Mutations in a minibinder against a DUF4376 domain-containing protein

The target is a DUF4376 domain-containing protein from Halomonadaceae.

Target sequence: MWARINDGTVAEITDIDPKGRFHPSIEWVEFDGRTNIQIGWHYDGNEFTPPAGATLSEIAEIKRHAIDRAREAAIDAGFTHDFNGTQDVVQTRARDRENITGLAVSAQLMLTNGDTTSTLPFRAESDTTYQLTAQEIVDLAQAAQQHVSAQYAHAWELKDQIESALAAEDRAALEAISW

Starting binder sequence: SEDEEMRAQFADGARMLVKQVQKEVAADGKASKGILWLSKLLLEHMDPGKMNKDDLAVYRKLERLVAAQQ

The predicted pose of the binder on its target:
């Protein structure tokens, strides 16, 4: 593996030997491909180092934002649900959750009126429409909430790990935290 | 608008859930876990800052009924 160095910074990485292919003023440094060197790393003429200047607090803030984004992406991806033997994805974006809640309110009214056999339509991610009884709709709404709650719980656990790593001043632990 | 229709649907749902919680408490001394769960879910989707006075009263009543069943 080779790194092109521009003003002490890794600007390009390649697995193709640059020898003889570029102007001699361009600096290329060979490194072991098992080393986790990336674009943006610093090179002092001897060693590669990660970008300098990030405080533990700055790293923690970047990690918190990354966790928030990952939580939202996991919620937006929805979850797989069994529709009487057919596996399909229930979408759980904000509007989808509102629609599921409205559907659950309608289903509860049906149950309150003793209607256990009528169905309401629900369209899953595959664009298949399923005919669901009131109880099946309540069960669907419970599963959707469990999916969302699980993503929040995962995010809280990781953020608690961030605070612990900050309190311990443990850069390696902090940098290892991810979704 | 669809947002106004959704808010009206949620307010009507809250009125129904107040009646249902009260009915179950009168009959059984407690509300069922399913009704409490749905009540909490609906409250999470409602915005008290966008409610008229009557809807806000229903929202607050449901909130109190759920808290009493903890």
């Amino acid at each position: 593996m080779w790194a092109r160095i521009n003003d002490g910074t890794v600007a390009e990485i390649t697995d193709i030997d640059p020898k003889g292919r570029f102007h001699p003023s361009i600096e290329w440094v060979e490194f072991d491909g098992r080393t986790n060197i990336q674009i943006g790393w610093h090179y002092d003429g001897n060693e590669f180092t990660p970008p300098a200047g990030a405080t533990l607090s700055e790293i923690a803030e970047i990690k918190r934002h990354a966790i928030d984004r990952a939580r939202e992406a996991a919620i937006d991806a929805g979850f797989t649900h069994d529709f009487n033997g057919t596996q399909d994805v229930v979408q759980t974006r904000a509007r989808d959750r509102e629609n599921i809640t409205g559907l659950a309110v309608s289903a509860q009214l049906m149950l309150t009126n003793g209607d256990t056999t009528s169905t309401l339509p629900f369209r899953a991610e595959s664009d298949t429409t399923y005919q669901l009884t009131a109880q099946e709709i309540v069960d669907l709404a419970q599963a959707a909430q469990q999916h969302v709650s699980a993503q929040y719980a995962h995010a809280w656990e990781l953020k608690d790990q961030i605070e612990s790593a900050l309190a311990a001043e443990d850069r390696a632990a902090l940098e290892a935290i991810s979704w | 608008s669809e947002d106004e229709e959704m808010r009206a649907q949620f307010a009507d749902g809250a009125r129904m859930l107040v009646k249902q919680v009260q009915k179950e408490v009168a009959a059984d001394g407690k509300a069922s876990k399913g009704i409490l769960w749905l009540s909490k879910l609906l409250l999470e989707h409602m915005d008290p800052g966008k409610m008229n006075k009557d809807d806000l009263a229903v929202y607050r009543k449901l909130e109190r009924l759920v808290a009493a069943q903890q």

Every structure and effect described here is a computational prediction, with nothing measured in the laboratory.

Design 1 introduces M16L into the starting binder, the first parent. Met16, on binder helix 1, rests against target Gln108 and Leu109. The variant is a poorer predicted binder and is dropped. It cannot be placed reliably on the target, but branched leucine may fit less well than the longer, flexible methionine.

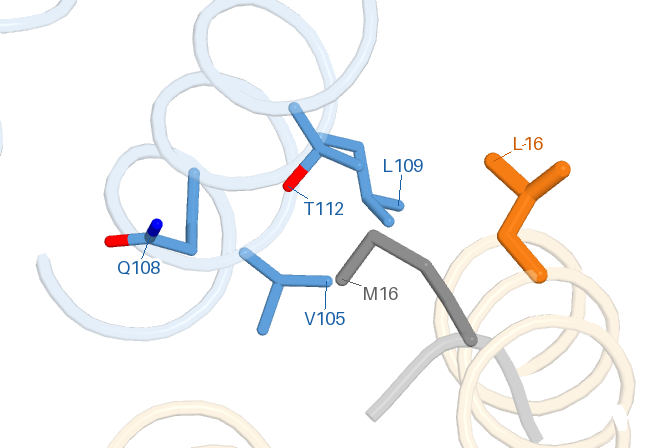
M16L beside target Val105, Gln108, Leu109 and Thr112, with the old side chain gray, the new one orange and target residues blue. Here and below, any dashes link polar atoms that lie close in one sampled model; a bond that most other predictions lack is treated as absent in the text.

Design 2 carries M6R+H45N. Binder Met6 only grazes target Glu98 and Asn99, while His45, on helix 2, lies against target Arg97, Glu98 and Thr101 and hydrogen-bonds to the threonine. Predicted binding is improved, and this design becomes the parent. Arg6 forms a hydrogen bond with target Asn99, and the smaller Asn45 keeps its packing and hydrogen bond at Thr101 alone. The added polar contact may help, but neither mutation is tested separately.

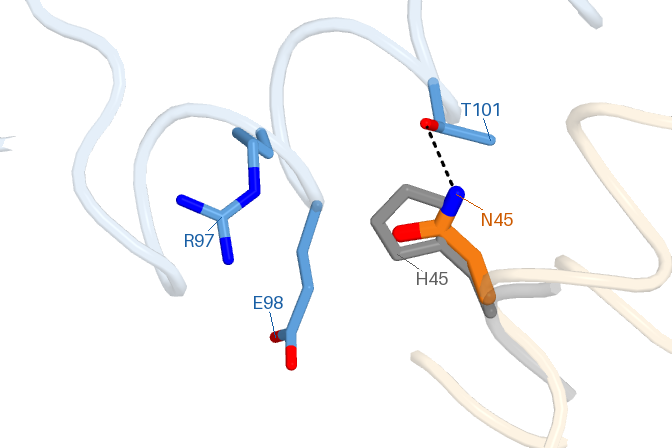
H45N with target Arg97, Glu98 and Thr101.

Design 3, M16Q, replaces the binder methionine that meets target Gln108 and Leu109. Computed binding goes down, so Met16 stays. No dependable pose emerges. Glutamine has a similar reach but ends in a polar amide, probably a poorer partner for Leu109.

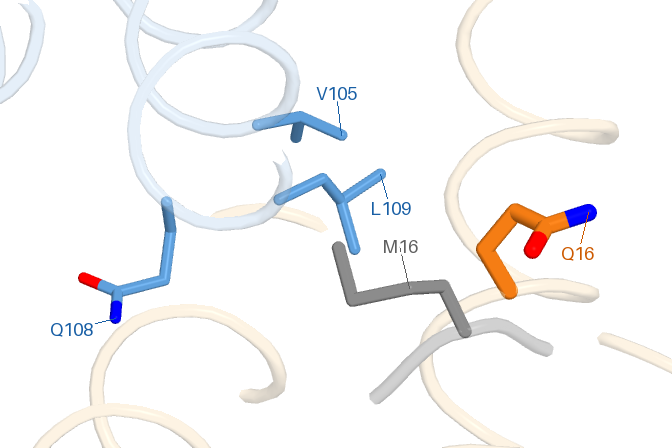
M16Q with target Val105, Gln108 and Leu109.

Design 4 combines M16D+N45Q, changing the same methionine and the binder asparagine bonded to target Thr101. It is predicted to bind worse and is set aside. Asp16 touches target Leu109 but no longer Gln108, whereas Gln45 preserves the Thr101 interactions. A charge beside a leucine is a plausible cause, consistent with the other replacements of Met16, though Gln45 may contribute.

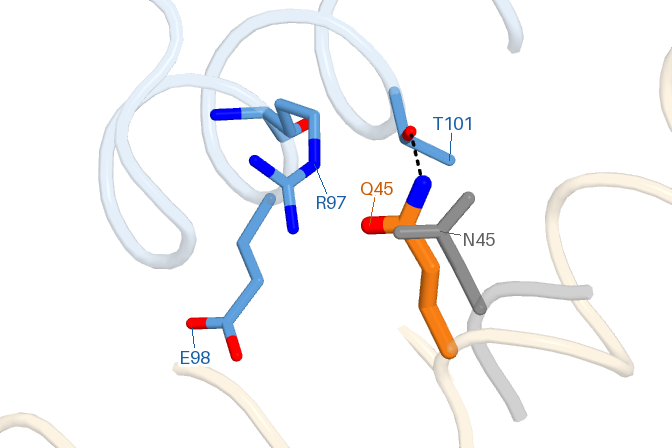
N45Q with target Arg97, Glu98 and Thr101.

Design 5 makes L38A in helix 2, where binder Leu38 contacts target Ala104 and Gln108. The result is a large predicted gain, and the parent now carries M6R+L38A+H45N. Ala38 still touches Gln108. On binder helix 1, Leu17 newly reaches target Val105 and Leu109, and Gln20 reaches target Thr112, while on helix 2 Ile35 leaves Gln108. Removing bulk seems to let helix 1 settle against the target, suggesting that a residue can make contacts itself yet obstruct better ones.

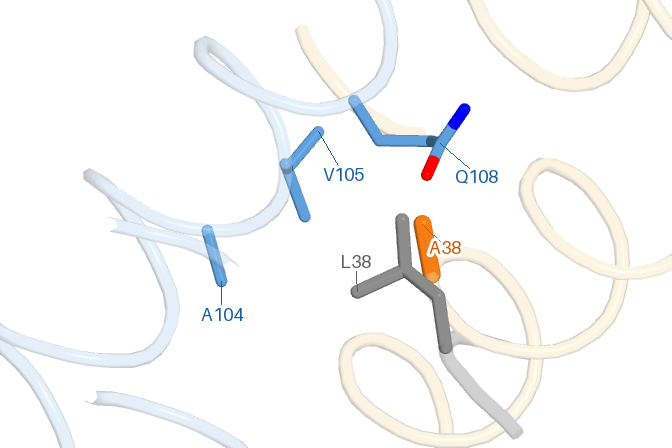
L38A with target Ala104, Val105 and Gln108.

Design 6 carries E24N+L41N. Binder Glu24 brushes target Thr112, and binder Leu41 sits against target Thr101. Predicted binding is sharply reduced, and the parent is kept. The complex is too uncertain to assign contacts. Losing nonpolar packing at Thr101 is the likelier cause, although the two mutations cannot be separated.

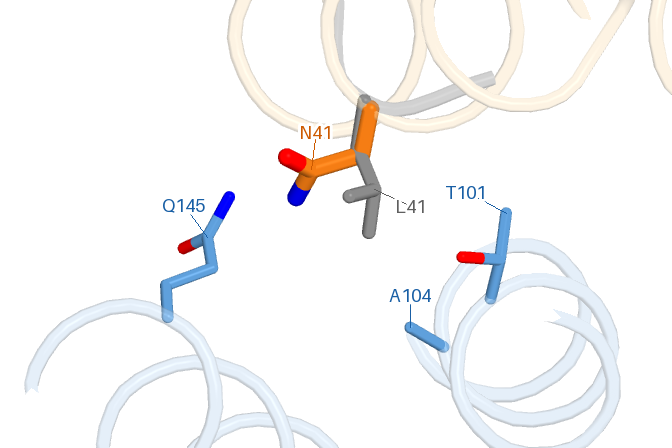
L41N, overlaid on the parent's pose, with target Thr101, Ala104 and Gln145.

Design 7, I35S+L42I, alters binder Ile35, now against target Thr112, and binder Leu42, against target Val105. It is a much poorer predicted binder and is discarded. Its placement is unresolved. Serine removes nonpolar surface and isoleucine moves a branch next to the helix backbone, so either could disturb the fit.

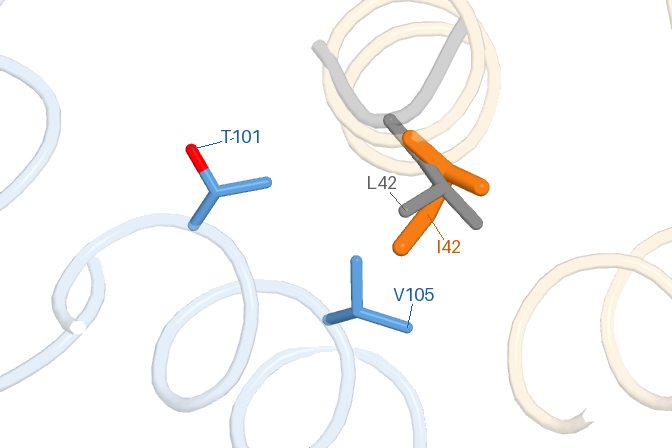
L42I, overlaid on the parent's pose, with target Thr101 and Val105.

Design 8 applies I35W alone to the binder residue resting on target Thr112. Computed binding goes down steeply, and Ile35 is retained. Trp35 contacts target Gln108 and Leu109 and hydrogen-bonds to Thr112, while binder Leu42, Glu44 and Asn45 gain contacts with target Thr101, Gln145 and Arg97, respectively. However, binder Met16 and Leu17 lose Leu109, and Gln20 loses Thr112. The large ring apparently displaces helix 1, a cost that the new helix 2 contacts do not repay.

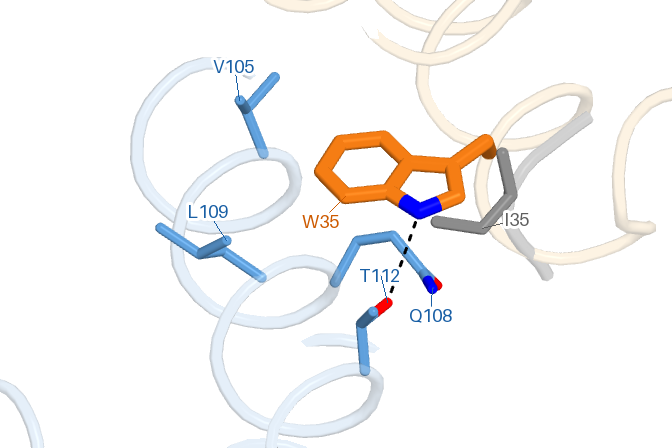
I35W with target Val105, Gln108, Leu109 and Thr112.

Design 9 makes D3A near the binder's N terminus, where Asp3 forms a salt bridge with target Arg95. Predicted binding is essentially unchanged, and the parent stands. Ala3 has no consistent target contact, so the bridge appears dispensable, perhaps because water competes for charges near a helix end.

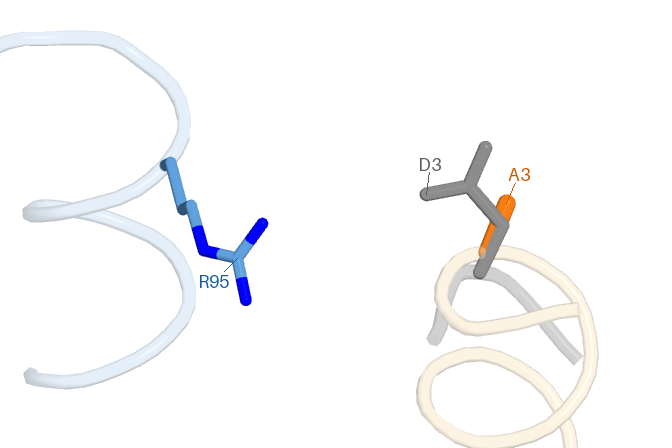
D3A with target Arg95.

Design 10 carries F10K+L17G in helix 1. Binder Phe10 lies on target Glu98 and Thr101, and binder Leu17 on target Val105 and Leu109. A large predicted loss follows, and neither mutation is kept. No trustworthy arrangement is found. Both changes remove hydrophobic side chains, and glycine can destabilize a helix, which probably outweighs any attraction between lysine and Glu98.

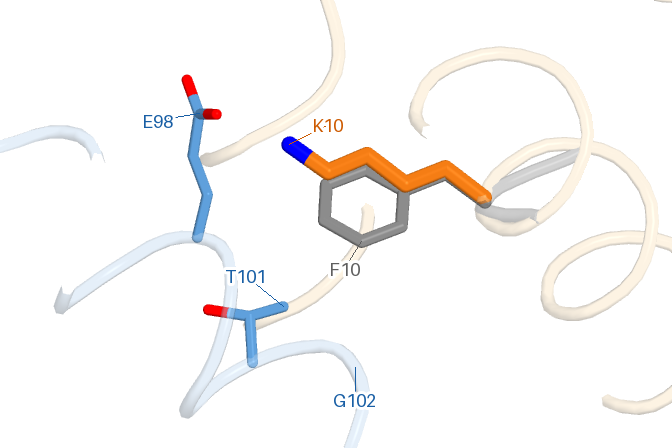
F10K, overlaid on the parent's pose, with target Glu98, Thr101 and Gly102.

Design 11 pairs R6N+W37F. Binder Arg6 hydrogen-bonds to target Asn99, and binder Trp37 spans target Ala104, Val138, Ala141, Gln142 and Gln145, with a hydrogen bond to Gln145. The variant is predicted to bind worse and is not adopted. Asn6 merely skims target Arg95 and Glu98, Phe37 keeps only Ala141 and Gln142, and binder Ile35 shifts from target Thr112 to Gln108. Reduced ring coverage or either lost hydrogen bond could account for the decline.

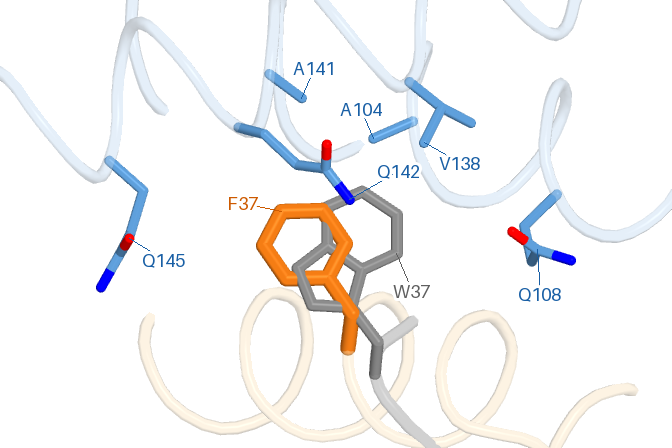
W37F with target Ala104, Gln108, Val138, Ala141, Gln142 and Gln145.

Design 12, I35T, changes the binder isoleucine beside target Thr112. Computed binding holds about level, leaving the parent in place. Thr35 makes only glancing contact with target Gln108 and Thr112, suggesting that packing here contributes little. This also casts some suspicion on L42I in design 7, although serine is not threonine.

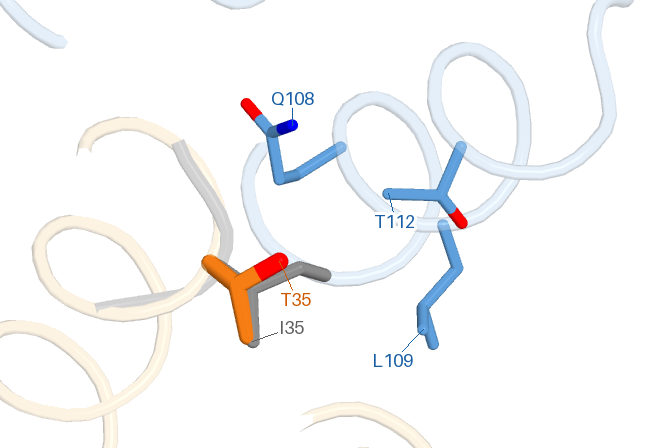
I35T with target Gln108, Leu109 and Thr112.

Design 13 introduces L42Q where binder Leu42 meets target Val105. It is predicted to bind far worse, so leucine remains. Gln42 still touches Val105, but binder Leu17 loses target Leu109. An amide against valine probably gives up water without gaining a hydrogen-bond partner.

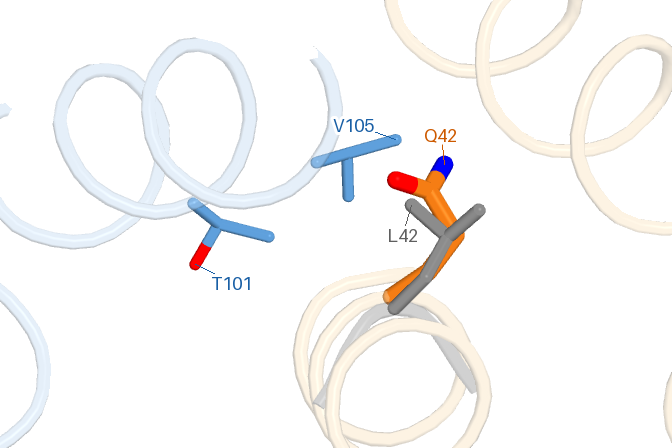
L42Q with target Thr101 and Val105.

Design 14 carries I35L+L42F, at the binder positions contacting target Thr112 and Val105, respectively. There is no clear predicted gain or loss, and the parent is retained. Leu35 grazes target Gln108 and Leu109, while Phe42 covers target Thr101 and Val105. Binder Phe10 trades Thr101 for target Gly102, Leu41 takes over packing at target Gln145 from Trp37, and binder Met46 reaches target Glu98. A larger hydrophobic residue thus seems tolerable at position 42, at least alongside Leu35.

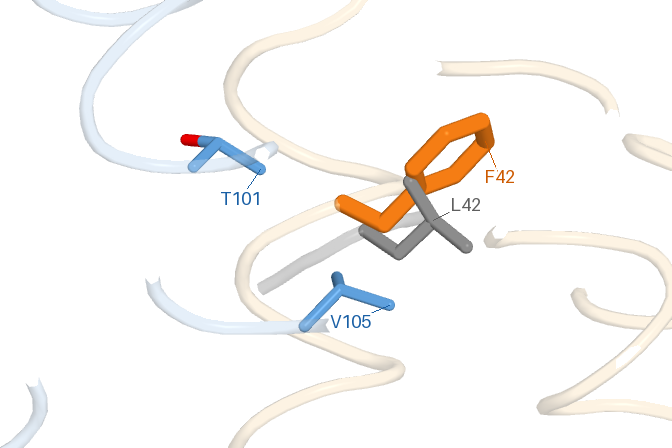
L42F with target Thr101 and Val105.

Design 15 makes G34Q in helix 2, where binder Gly34 scarcely reaches target Gln108. Predicted binding stays about the same, and the mutation is not carried forward. Gln34 now lies against Gln108, but the contact brings no evident benefit.

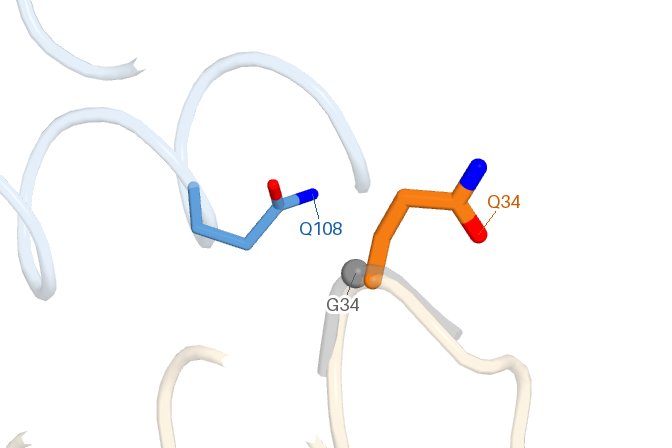
G34Q with target Gln108.

Design 16 combines L17F+A38V. Binder Leu17 contacts target Val105 and Leu109, and binder Ala38 contacts target Gln108. Predicted binding is reduced, and both mutations are dropped. Phe17 adds Gln108 and Val38 adds Val105, yet binder Trp37 loses target Ala104 and Val138, and Ile35 moves from target Thr112 to Gln108. Extra bulk at either position may lift the tryptophan from part of its site.

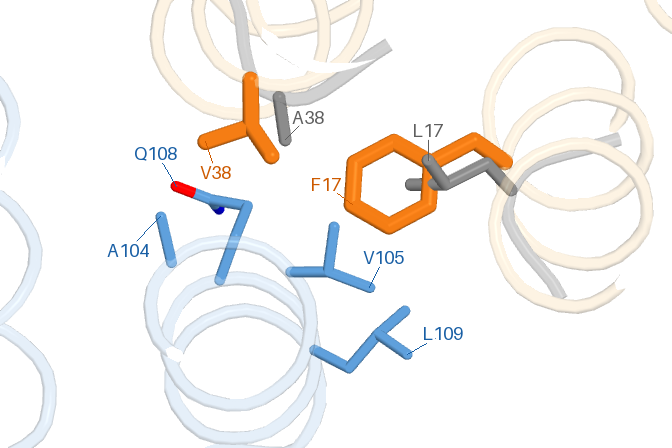
L17F+A38V with target Ala104, Val105, Gln108 and Leu109.

The best design overall is design 5, M6R+L38A+H45N, a far better predicted binder than the start, with a confidently modelled interface.

Final binder sequence: SEDEERRAQFADGARMLVKQVQKEVAADGKASKGILWASKLLLENMDPGKMNKDDLAVYRKLERLVAAQQ

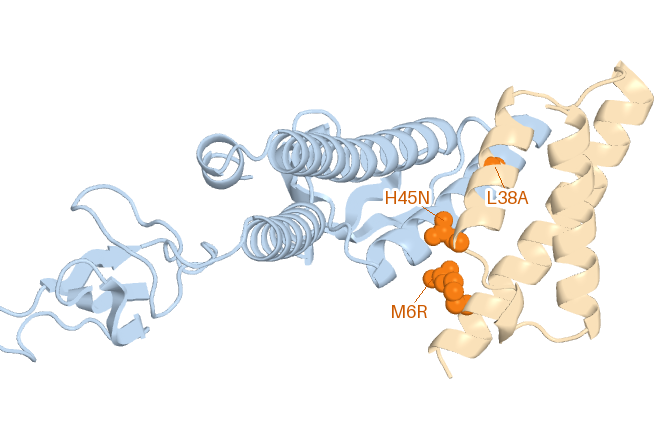
The final complex, with the target pale blue, the binder pale orange and the side chains changed by M6R+L38A+H45N as orange spheres.

Against this target, the predictions favor close, largely nonpolar packing from both binder helices. Binder position 38 is best small, with alanine apparently letting Leu17 reach target Val105 and Leu109, and Gln20 reach target Thr112. Methionine is preferred at binder position 16 over leucine, glutamine and probably aspartate, and position 42 suits leucine, or possibly phenylalanine, against Val105. Paired mutations support, less directly, keeping binder Phe10 and Leu41 on target Thr101, Trp37 across target Ala104 and the Val138 to Gln145 stretch, and the hydrogen bonds from Arg6 and Asn45 to target Asn99 and Thr101.

Binder positions 3 and 34 appear permissive, as does 35 for side chains of modest size. The predictions disfavor polar replacements within the nonpolar patch, and bulk at 35 or 38 that gains local contacts at the expense of those elsewhere on the binder.